# Shaping a minibinder against a putative methyltransferase

Our target is a putative methyltransferase from Actinomycetes.

Target sequence: MGDNEDSGHDTAVRYDSSGWGEGASGWVENEALFDSVYTPVTKAIVDAADFGPSMRALDVGCGSGTLLAAGTAAGAEMVGVDIAPDMVDAARRRVPAATVLLGDAQTMNIGAQAPGAPFERVVSRFGVMFFDDPTAAFANIRGFAAPGSRLVFACWRGVEENPTFGGAGTDVITAELPDPPVPPAPGQPGPVAFADHDYLRKILKSAEWSDIKIEPFDTRFDHGVDGSDGVDERLTLIQATTTGRLAREQLTGRLSESEWADLLERARDGIREYLVDGSVKLPGAMWLVTATNRE

Starting binder: MKLEFKSEEEAYEYFKKEIKELFEEILESGRKPTREDIEKEIPDEEDYKLFRRFFPSIIVELYNEYEDEEKKKKLMNFYFNIKFGYF

Structure prediction before any mutation:
């Protein structure tokens, strides 16, 4: 009989700010807002990747194409992989010059499906934390990386450092749920799988990546858009996640229309505690990871 | 019971067959899939870990084999419900 801890993690509704629990539709519908909020992470990855003209690059978990667009603008030949059909469709529309594949980077033979291997750059913005076997996944990815190629990605540190996961308004909503989601756990597939520095280093080393650097990257996620204070923008993002869906599912029929409006206003009050210089800015704590494929 | 596979290709085809049958059974019944549905089919811990490695690729292959758009959408819902415990 299999290990019940693996099953136990998977029998509870998982707390997830990425939108994966909704089949990626919440992310696609709010792409511009997510991109705006995550601009500092995108910039850090692009700077470290150092894309150049005619360089071949792979974007793992490419989503709706933010890194694909950045690499293409720098003249790189971009290939993206994502498991969500809605994301792949969106990325193909956004970045028609890129090759975008529906697949799982953990086991997929990318070289059989895309002309761009071996890749001189492999990048990911929050796309590598969901593999069931991360050592095997990074080993597979290395198999398509050119000698001397560079791996660059960002992944989340722990929930306690990232109000995005359960704070800044989310906590107000989840407190009303009869059956709240379980917080994400380090070391398990999910947004904070790589929160532990030593665990992540061991995975990359076991997958035979070299020159591994796992550096803290701390920023503030500004939710202000077009001069807004970001309060409604943050609330929109909460509602686009699994937590927002669970609230609608569990509280519709329990709350009157006015009680629902009151709950959302209380959530806004929690969000307003993060106003700094005119807009909502949430602390963000990640690892910025670089490594080299020496062969 | 523990399964003994001669190759990764044999394991993959075994899991693909089992998943396809389970998905089509769930589709016919109209019930929501759960992780227990998989655990009943693959009770051995080592086999289950090997299954998890192949599950996303199996889903993509089935997605490309089906032509009905509603069936393809239900396949992805099946995948996400199993993978993330979202339900």
């Amino acid at each position: 009989m299999g290990d019940n801890e693996d099953s136990g993690h998977d029998t509870a509704v998982r707390y997830d700010s990425s939108g994966w629990g909704e089949g990626a539709s919440g992310w696609v519908e709010n792409e511009a807002l997510f991109d705006s909020v995550y601009t500092p992470v995108t910039k850090a990855i692009v700077d470290a990747a150092d894309f150049g003209p005619s360089m071949r690059a792979l974007d793992v978990g490419c989503g709706s194409g933010t890194l694909l667009a950045a690499g293409t603008a720098a003249g790189a030949e971009m290939v993206g992989v994502d498991i969500a059909p809605d994301m792949v469709d969106a990325a193909r529309r956004r970045v028609p010059a890129a090759t975008v594949l529906l697949g799982d980077a953990q086991t997929m033979n990318i070289g059989a499906q895309a002309p761009g291997a071996p890749f001189e750059r492999v990048v990911s913005r929050f796309g590598v934390m969901f593999f069931d076997d991360p050592t095997a996944a990074f080993a597979n990815i290395r198999g398509f990386a050119a000698p001397g190629s560079r791996l660059v990605f960002a992944c989340w540190r722990g929930v306690e450092e990232n109000p995005t996961f359960g704070g800044a308004g989310t906590d107000v909503i989840t407190a009303e749920l009869p059956d709240p989601p379980v917080p994400p756990a380090p070391g398990q597939p999910g947004p904070v799988a790589f929160a532990d520095h030593d665990y992540l280093r061991k995975i990359l080393k076991s997958a035979e990546w070299s020159d591994i650097k796992i550096e803290p990257f701390d920023t503030r996620f500004d939710h202000g858009v077009d001069g807004s204070d970001g309060v409604d923008e943050r609330l929109t993002l909460i509602q686009a996640t699994t937590t927002g869906r669970l609230a609608r599912e569990q509280l519709t029929g329990r709350l009157s229309e006015s009680e629902w409006a009151d709950l959302l206003e209380r959530a806004r009050d929690g969000i307003r505690e993060y106003l700094v210089d005119g807009s909502v800015k949430l602390p963000g704590a990640m690892w910025l990871v670089t490594a080299t494929n020496r062969e | 019971m523990k399964l003994e596979f001669k190759s990764e290709e044999e394991a993959y085809e075994y899991f693909k067959k089992e998943i396809k049958e389970l998905f089509e059974e769930i589709l016919e019944s109209g019930r929501k899939p759960t992780r227990e549905d998989i655990e009943k089919e693959i009770p051995d811990e080592e086999d289950y870990k090997l299954f998890r490695r192949f599950f996303p690729s199996i889903i993509v292959e089935l997605y490309n084999e089906y032509e009905d758009e509603e069936k393809k959408k239900k396949l992805m819902n099946f995948y996400f419900n199993i993978k993330f415990g979202y339900f």

Every structure and binding change here is a computational prediction, not an experimental observation.

## The binder's fourth helix and its surroundings

Our first variant combines Arg35Ser, Pro43Met and Lys83Glu. What it does to predicted binding, relative to the starting design, is reduce it sharply. Binder residues Arg35, in helix 2, and Pro43, in a loop, have no stable contact to lose. But Lys83, in helix 4, forms a salt bridge with target Asp132 and a hydrogen bond to the backbone of target Phe130. Glutamate would put one negative charge beside another, a plausible culprit, although three mutations come together and the variant cannot be placed reliably on the target. The starting design remains our incumbent, the best so far.

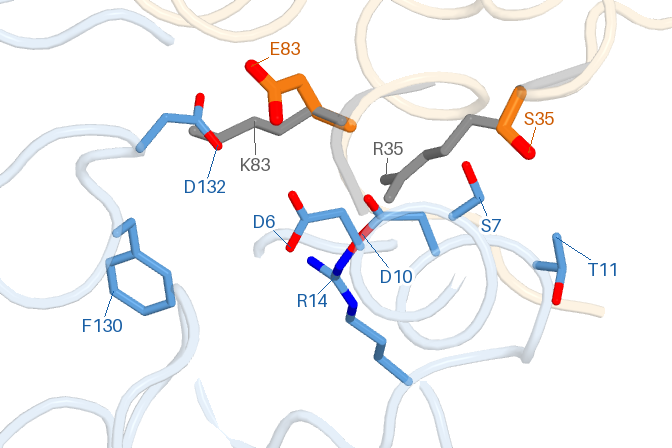
Lys83Glu and Arg35Ser overlaid on the earlier pose, with target Asp10, Thr11, Phe130 and Asp132; old side chains are gray, new ones orange and target residues blue. Dashes in these pictures mark polar contacts in a single prediction; a bond that most other predictions lack is treated as absent in the text.

Glu13Lys, Glu18Leu and Met76Phe, when placed in the incumbent, leave predicted binding about where it was. The first two lie in helix 1 and engage the target neither before nor after. Met76, in helix 4, rests against target Pro85, and phenylalanine reaches Ile83 and Ala84 as well. However, the binder shifts, and its Phe80 and Phe84 both lose target Trp20. The gains and losses may simply cancel, and we keep the incumbent.

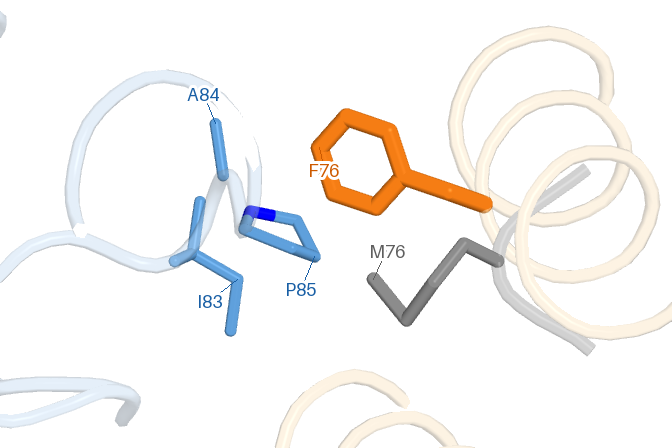
Met76Phe with target Ile83, Ala84 and Pro85.

Next we modify the binder through Arg35His, Arg53Gln and Tyr86His, and its predicted affinity holds roughly steady. Position 35 still has no lasting contact. Position 53, in helix 3, goes from brushing target Gln106 and Thr107 to brushing Thr107 and Asp133. Loop position 86 trades glancing contact with target Thr242 and Arg245 for equally light contact with Pro181 and Val182. The pose moves, and binder Phe84 loses target Trp20. These contacts seem to matter little on balance, and none of the mutations is kept.

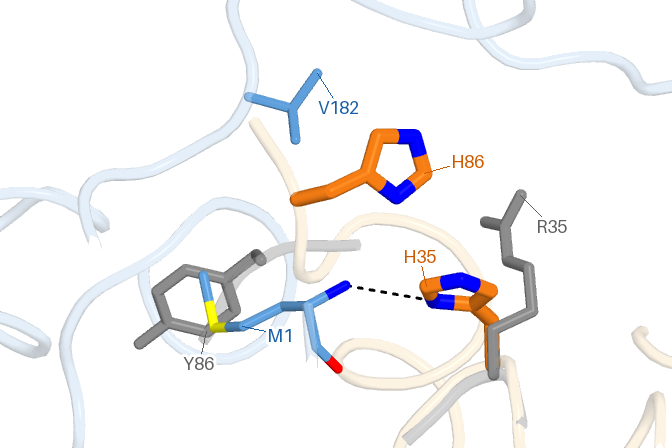
Tyr86His and Arg35His with target Met1 and Val182, the old binder overlaid on the new pose.

Introducing Met76Ala alone greatly lowers predicted binding. Methionine's long, nonpolar side chain lies against the ring of target Pro85, whereas alanine offers only a methyl group. No reliable pose emerges, but a reasonable inference is that alanine cannot span the gap. Methionine stays.

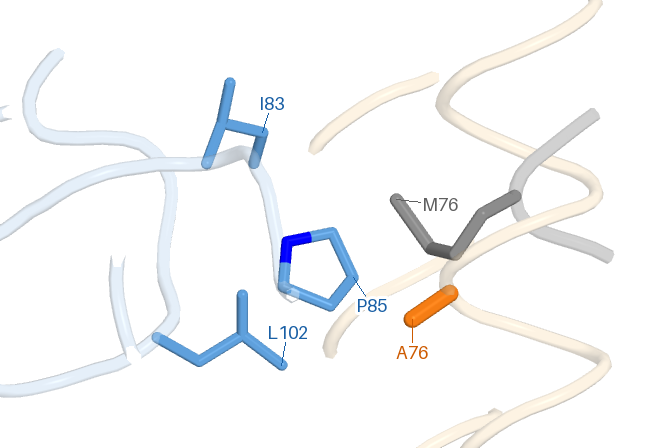
Met76Ala with target Ile83, Pro85 and Leu102.

Consider Arg35His, Glu45Leu and Phe80Leu: probably looser than the incumbent, the prediction says. Neither Arg35 nor Glu45, in helix 3, holds on to the target, while Phe80, in helix 4, sits against target Trp20 and Ala84. Leucine is still hydrophobic but lacks the flat ring that suits a tryptophan neighbour. That may be the cost, though the mutation is not isolated and the new pose is uncertain. We set the variant aside.

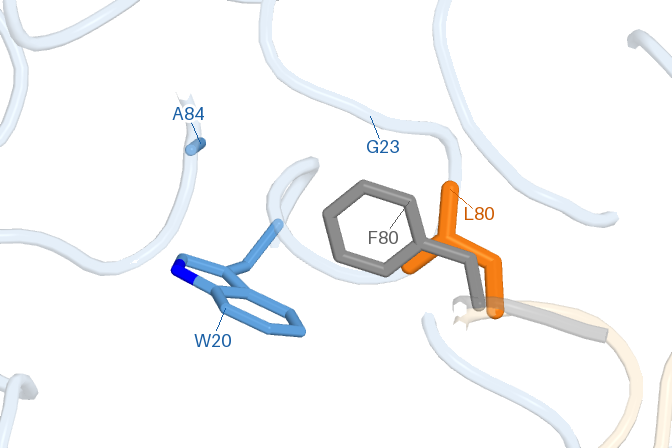
Phe80Leu with target Trp20, Gly23 and Ala84.

What the Met76Thr variant does to computed binding is reduce it severely. Threonine is short, branched and partly polar, so it probably cannot reproduce methionine's contact with target Pro85. We have no trustworthy pose to check that against, and the incumbent stands.

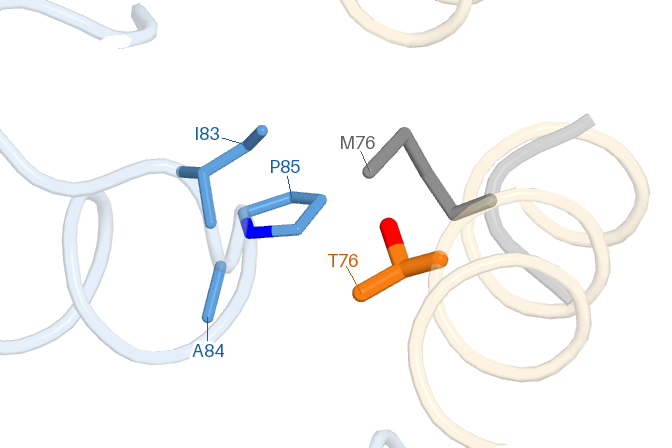
Met76Thr with target Ile83, Ala84 and Pro85.

Pro33Val, Glu45Pro and Lys83Met, when placed in the incumbent, shift predicted binding very unfavorably. Pro33, in a loop, and Glu45 have no regular target partner. Methionine is roughly lysine's size, but it can form neither the salt bridge to target Asp132 nor the hydrogen bond to Phe130. It is tempting to blame that alone, yet proline at 45 could also disturb helix 3. The variant finds no convincing pose and is dropped.

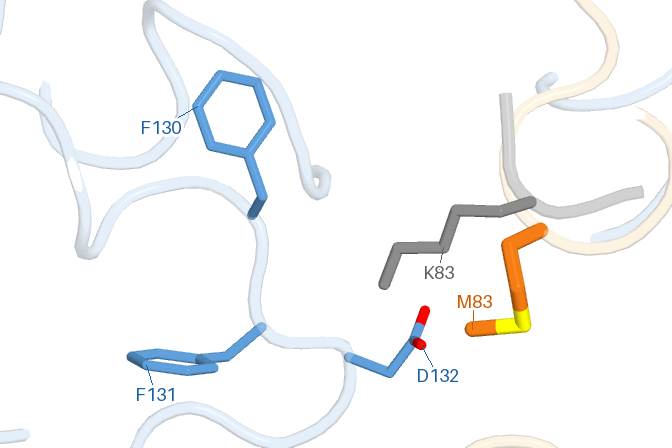
Lys83Met overlaid on the earlier pose, with target Phe130, Phe131 and Asp132.

## Around target Pro85 and Leu102

Now the binder changes through Asn64Arg, Met76Asp and Tyr86Gln, and its predicted affinity falls steeply. Asn64, in helix 3, only grazes target Leu102, much as Tyr86 grazes target Thr242 and Arg245. Aspartate at 76 would bring a short, charged group to nonpolar Pro85 on the target, and burying a charge is costly. That fits the other results at this position, but without a dependable pose or separate tests we cannot divide the blame. Nothing carries forward.

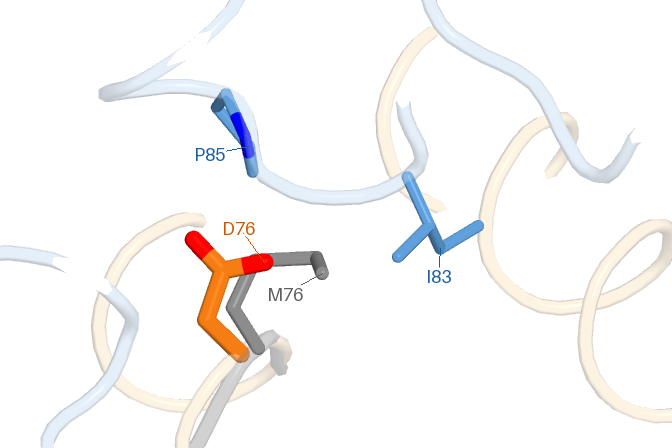
Met76Asp overlaid on the earlier pose, with target Ile83 and Pro85.

Introducing Met76Arg by itself lowers modelled binding by a wide margin. Its contacts cannot be established, but the comparison is instructive, because arginine has length to spare. With phenylalanine apparently tolerated, and alanine and threonine not, we can infer that target Pro85 wants a partner both sizeable and nonpolar. We keep methionine.

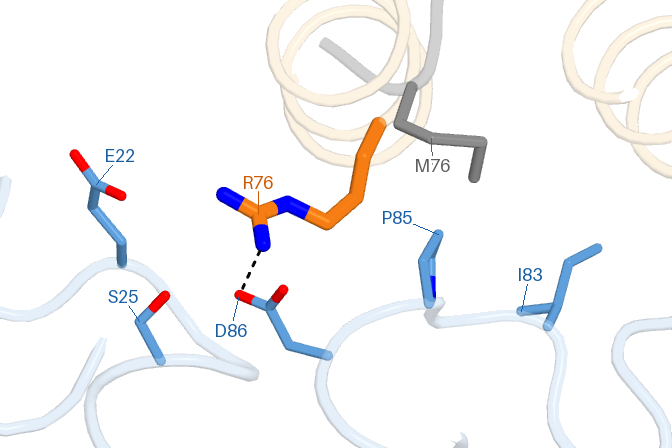
Met76Arg with target Glu22, Ser25, Ile83, Pro85 and Asp86.

Take Glu45Val, Arg53Ile and Val60Ala: expected to bind more loosely than the incumbent. All three sit in helix 3. Glu45 has no persistent contact and Arg53 only skims the target, but Val60 nestles against target Leu102 and Gly103. Trimming it to alanine could leave a hollow there. With three mutations and an unresolved pose, that remains a guess, and the incumbent stays.

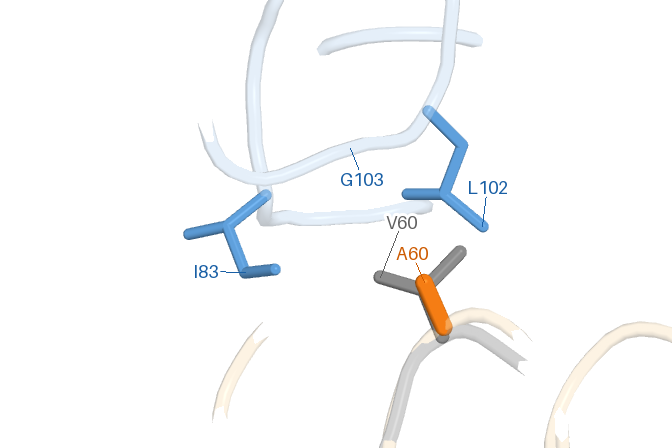
Val60Ala overlaid on the earlier pose, with target Ile83, Leu102 and Gly103.

What the Tyr63Gln variant does to predicted binding is cut it drastically. From helix 3, Tyr63 lies against both Pro85 and Leu102 of the target. Glutamine is smaller, more flexible and polar, and presumably cannot cover those two nonpolar side chains as a ring does. No clear pose results, and tyrosine is retained.

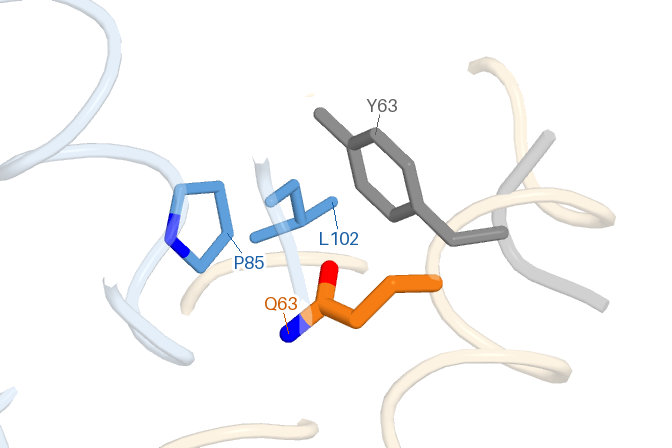
Tyr63Gln with target Pro85 and Leu102.

## The target's N-terminal stretch and the binder around it

Phe80Tyr, when placed in the incumbent, shifts predicted binding favorably. We have added just a hydroxyl group, yet the binder settles differently. Where phenylalanine lay against target Trp20 and Ala84, tyrosine meets Thr11, and binder Phe84 also loses Trp20. A ring with a polar tip may suit this more polar surface, although no new hydrogen bond appears and the contacts do not fully explain the gain. This variant becomes the incumbent.

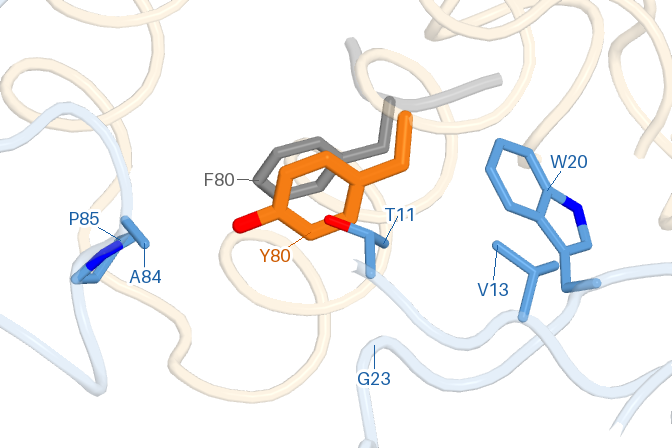
Phe80Tyr with target Thr11, Trp20, Gly23 and Ala84.

We modify that design through Arg35Lys, Met76Ser and Tyr80Trp, and its computed affinity falls a long way. Arg35 has no firm contact in the incumbent. Small, polar serine probably gives up methionine's contact with target Pro85, while bulky tryptophan may not fit where tyrosine meets target Thr11. The pose is unreliable, and with position 76 also changed we cannot judge tryptophan on its own. The Phe80Tyr design stands.

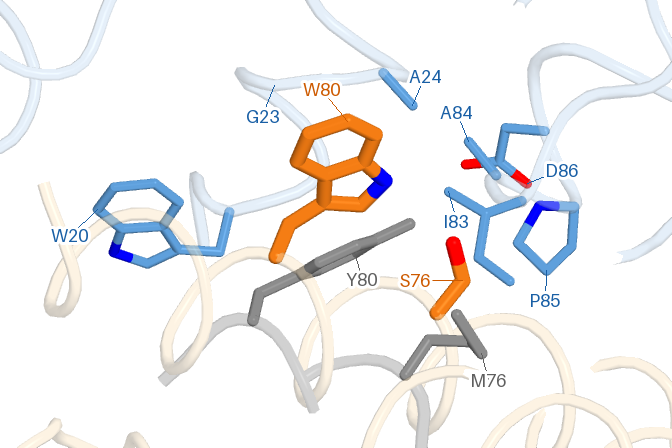
Tyr80Trp and Met76Ser with target Trp20, Gly23, Ile83, Ala84 and Pro85.

Introducing Glu39Tyr and Ile59Thr raises predicted binding. Glu39, in helix 2, has no sustained contact, but tyrosine there lies against target His9 and Thr11 and hydrogen bonds to the backbone of Asp10. Position 59, in helix 3, stays unengaged. The pose shifts, and binder Phe87 picks up target Glu249. Tyrosine is the likelier contributor, since a ring and a hydroxyl should suit this acidic loop better than a negative charge, but the mutations are not tested apart. Both enter the incumbent.

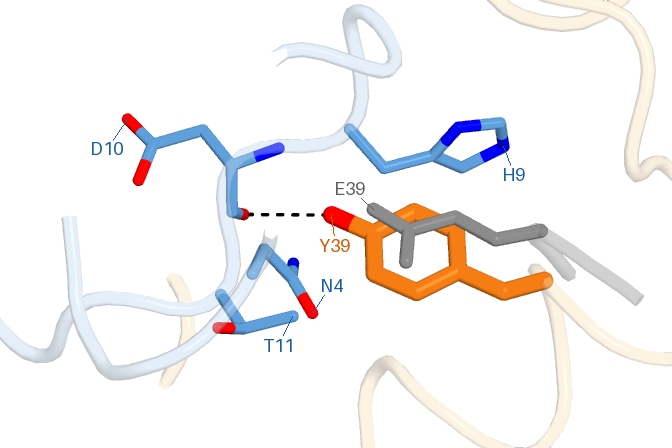
Glu39Tyr with target Asn4, His9, Asp10 and Thr11.

Consider Glu18Leu, Asn77Glu and Asn81Ala: predicted to be tighter than the incumbent. Position 18 is in helix 1 and the others in helix 4, and none keeps contact with the target before or after. Binder Phe87 even loses target Glu249, so the contacts do not explain this result. Glutamate and alanine generally favor helices more than asparagine does, so a steadier helix 4 is one possibility. All three carry forward.

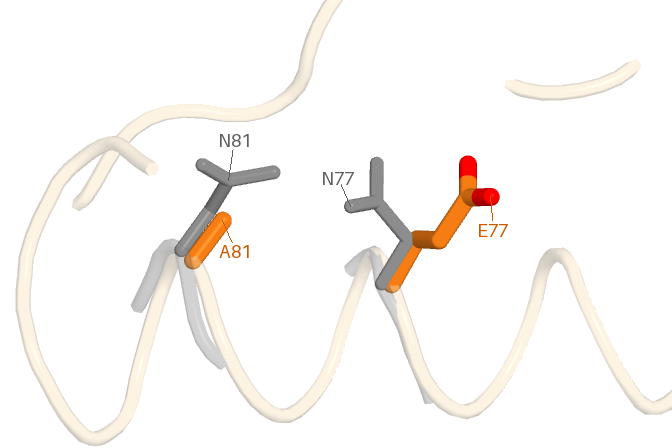
Asn77Glu and Asn81Ala, with no target residue near enough to draw.

## The whole interface

That last variant is our best overall, with predicted binding far better than at the start. It carries Glu18Leu, Glu39Tyr, Ile59Thr, Asn77Glu, Phe80Tyr and Asn81Ala.

Final binder: MKLEFKSEEEAYEYFKKLIKELFEEILESGRKPTREDIYKEIPDEEDYKLFRRFFPSITVELYNEYEDEEKKKKLMEFYYAIKFGYF

Some contacts differ in the final model. Binder Tyr80 rests on target Gly23, and Phe84 touches target Trp20 again, along with Phe130. Tyr39 keeps target His9, while binder Arg35 now engages Asp10 and Thr11. Binder Ile42 and Tyr48 also meet that loop, and Lys32 forms a salt bridge with target Glu249.

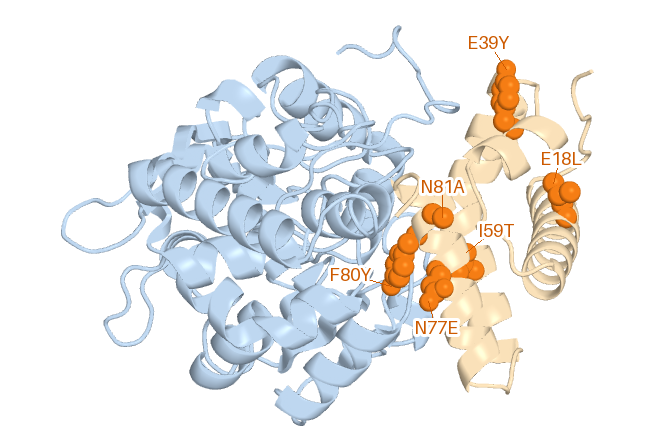
The final complex, with the target pale blue, the binder pale orange and side chains that differ from the start as orange spheres.

So what does this target want? The predictions favor nonpolar cover for its Ile83, Pro85 and Leu102, supplied by binder Val60, Tyr63, Tyr79 and a large hydrophobic residue at 76. They favor positive charge beside target Asp132, from binder Arg52 and Lys83, with binder Pro56 against target Asp104 and Ser57 hydrogen bonding to target Thr107. Toward the target's N-terminal stretch, they favor tyrosine at binder position 80 and probably at 39. Helix-friendly residues away from the contacts may help too.

The predictions argue most clearly against small, polar or charged residues at binder position 76 and glutamine at 63. More tentatively, because those mutations come in company, they discourage removing the positive charge at 83, shrinking Val60 or giving up the ring at 80.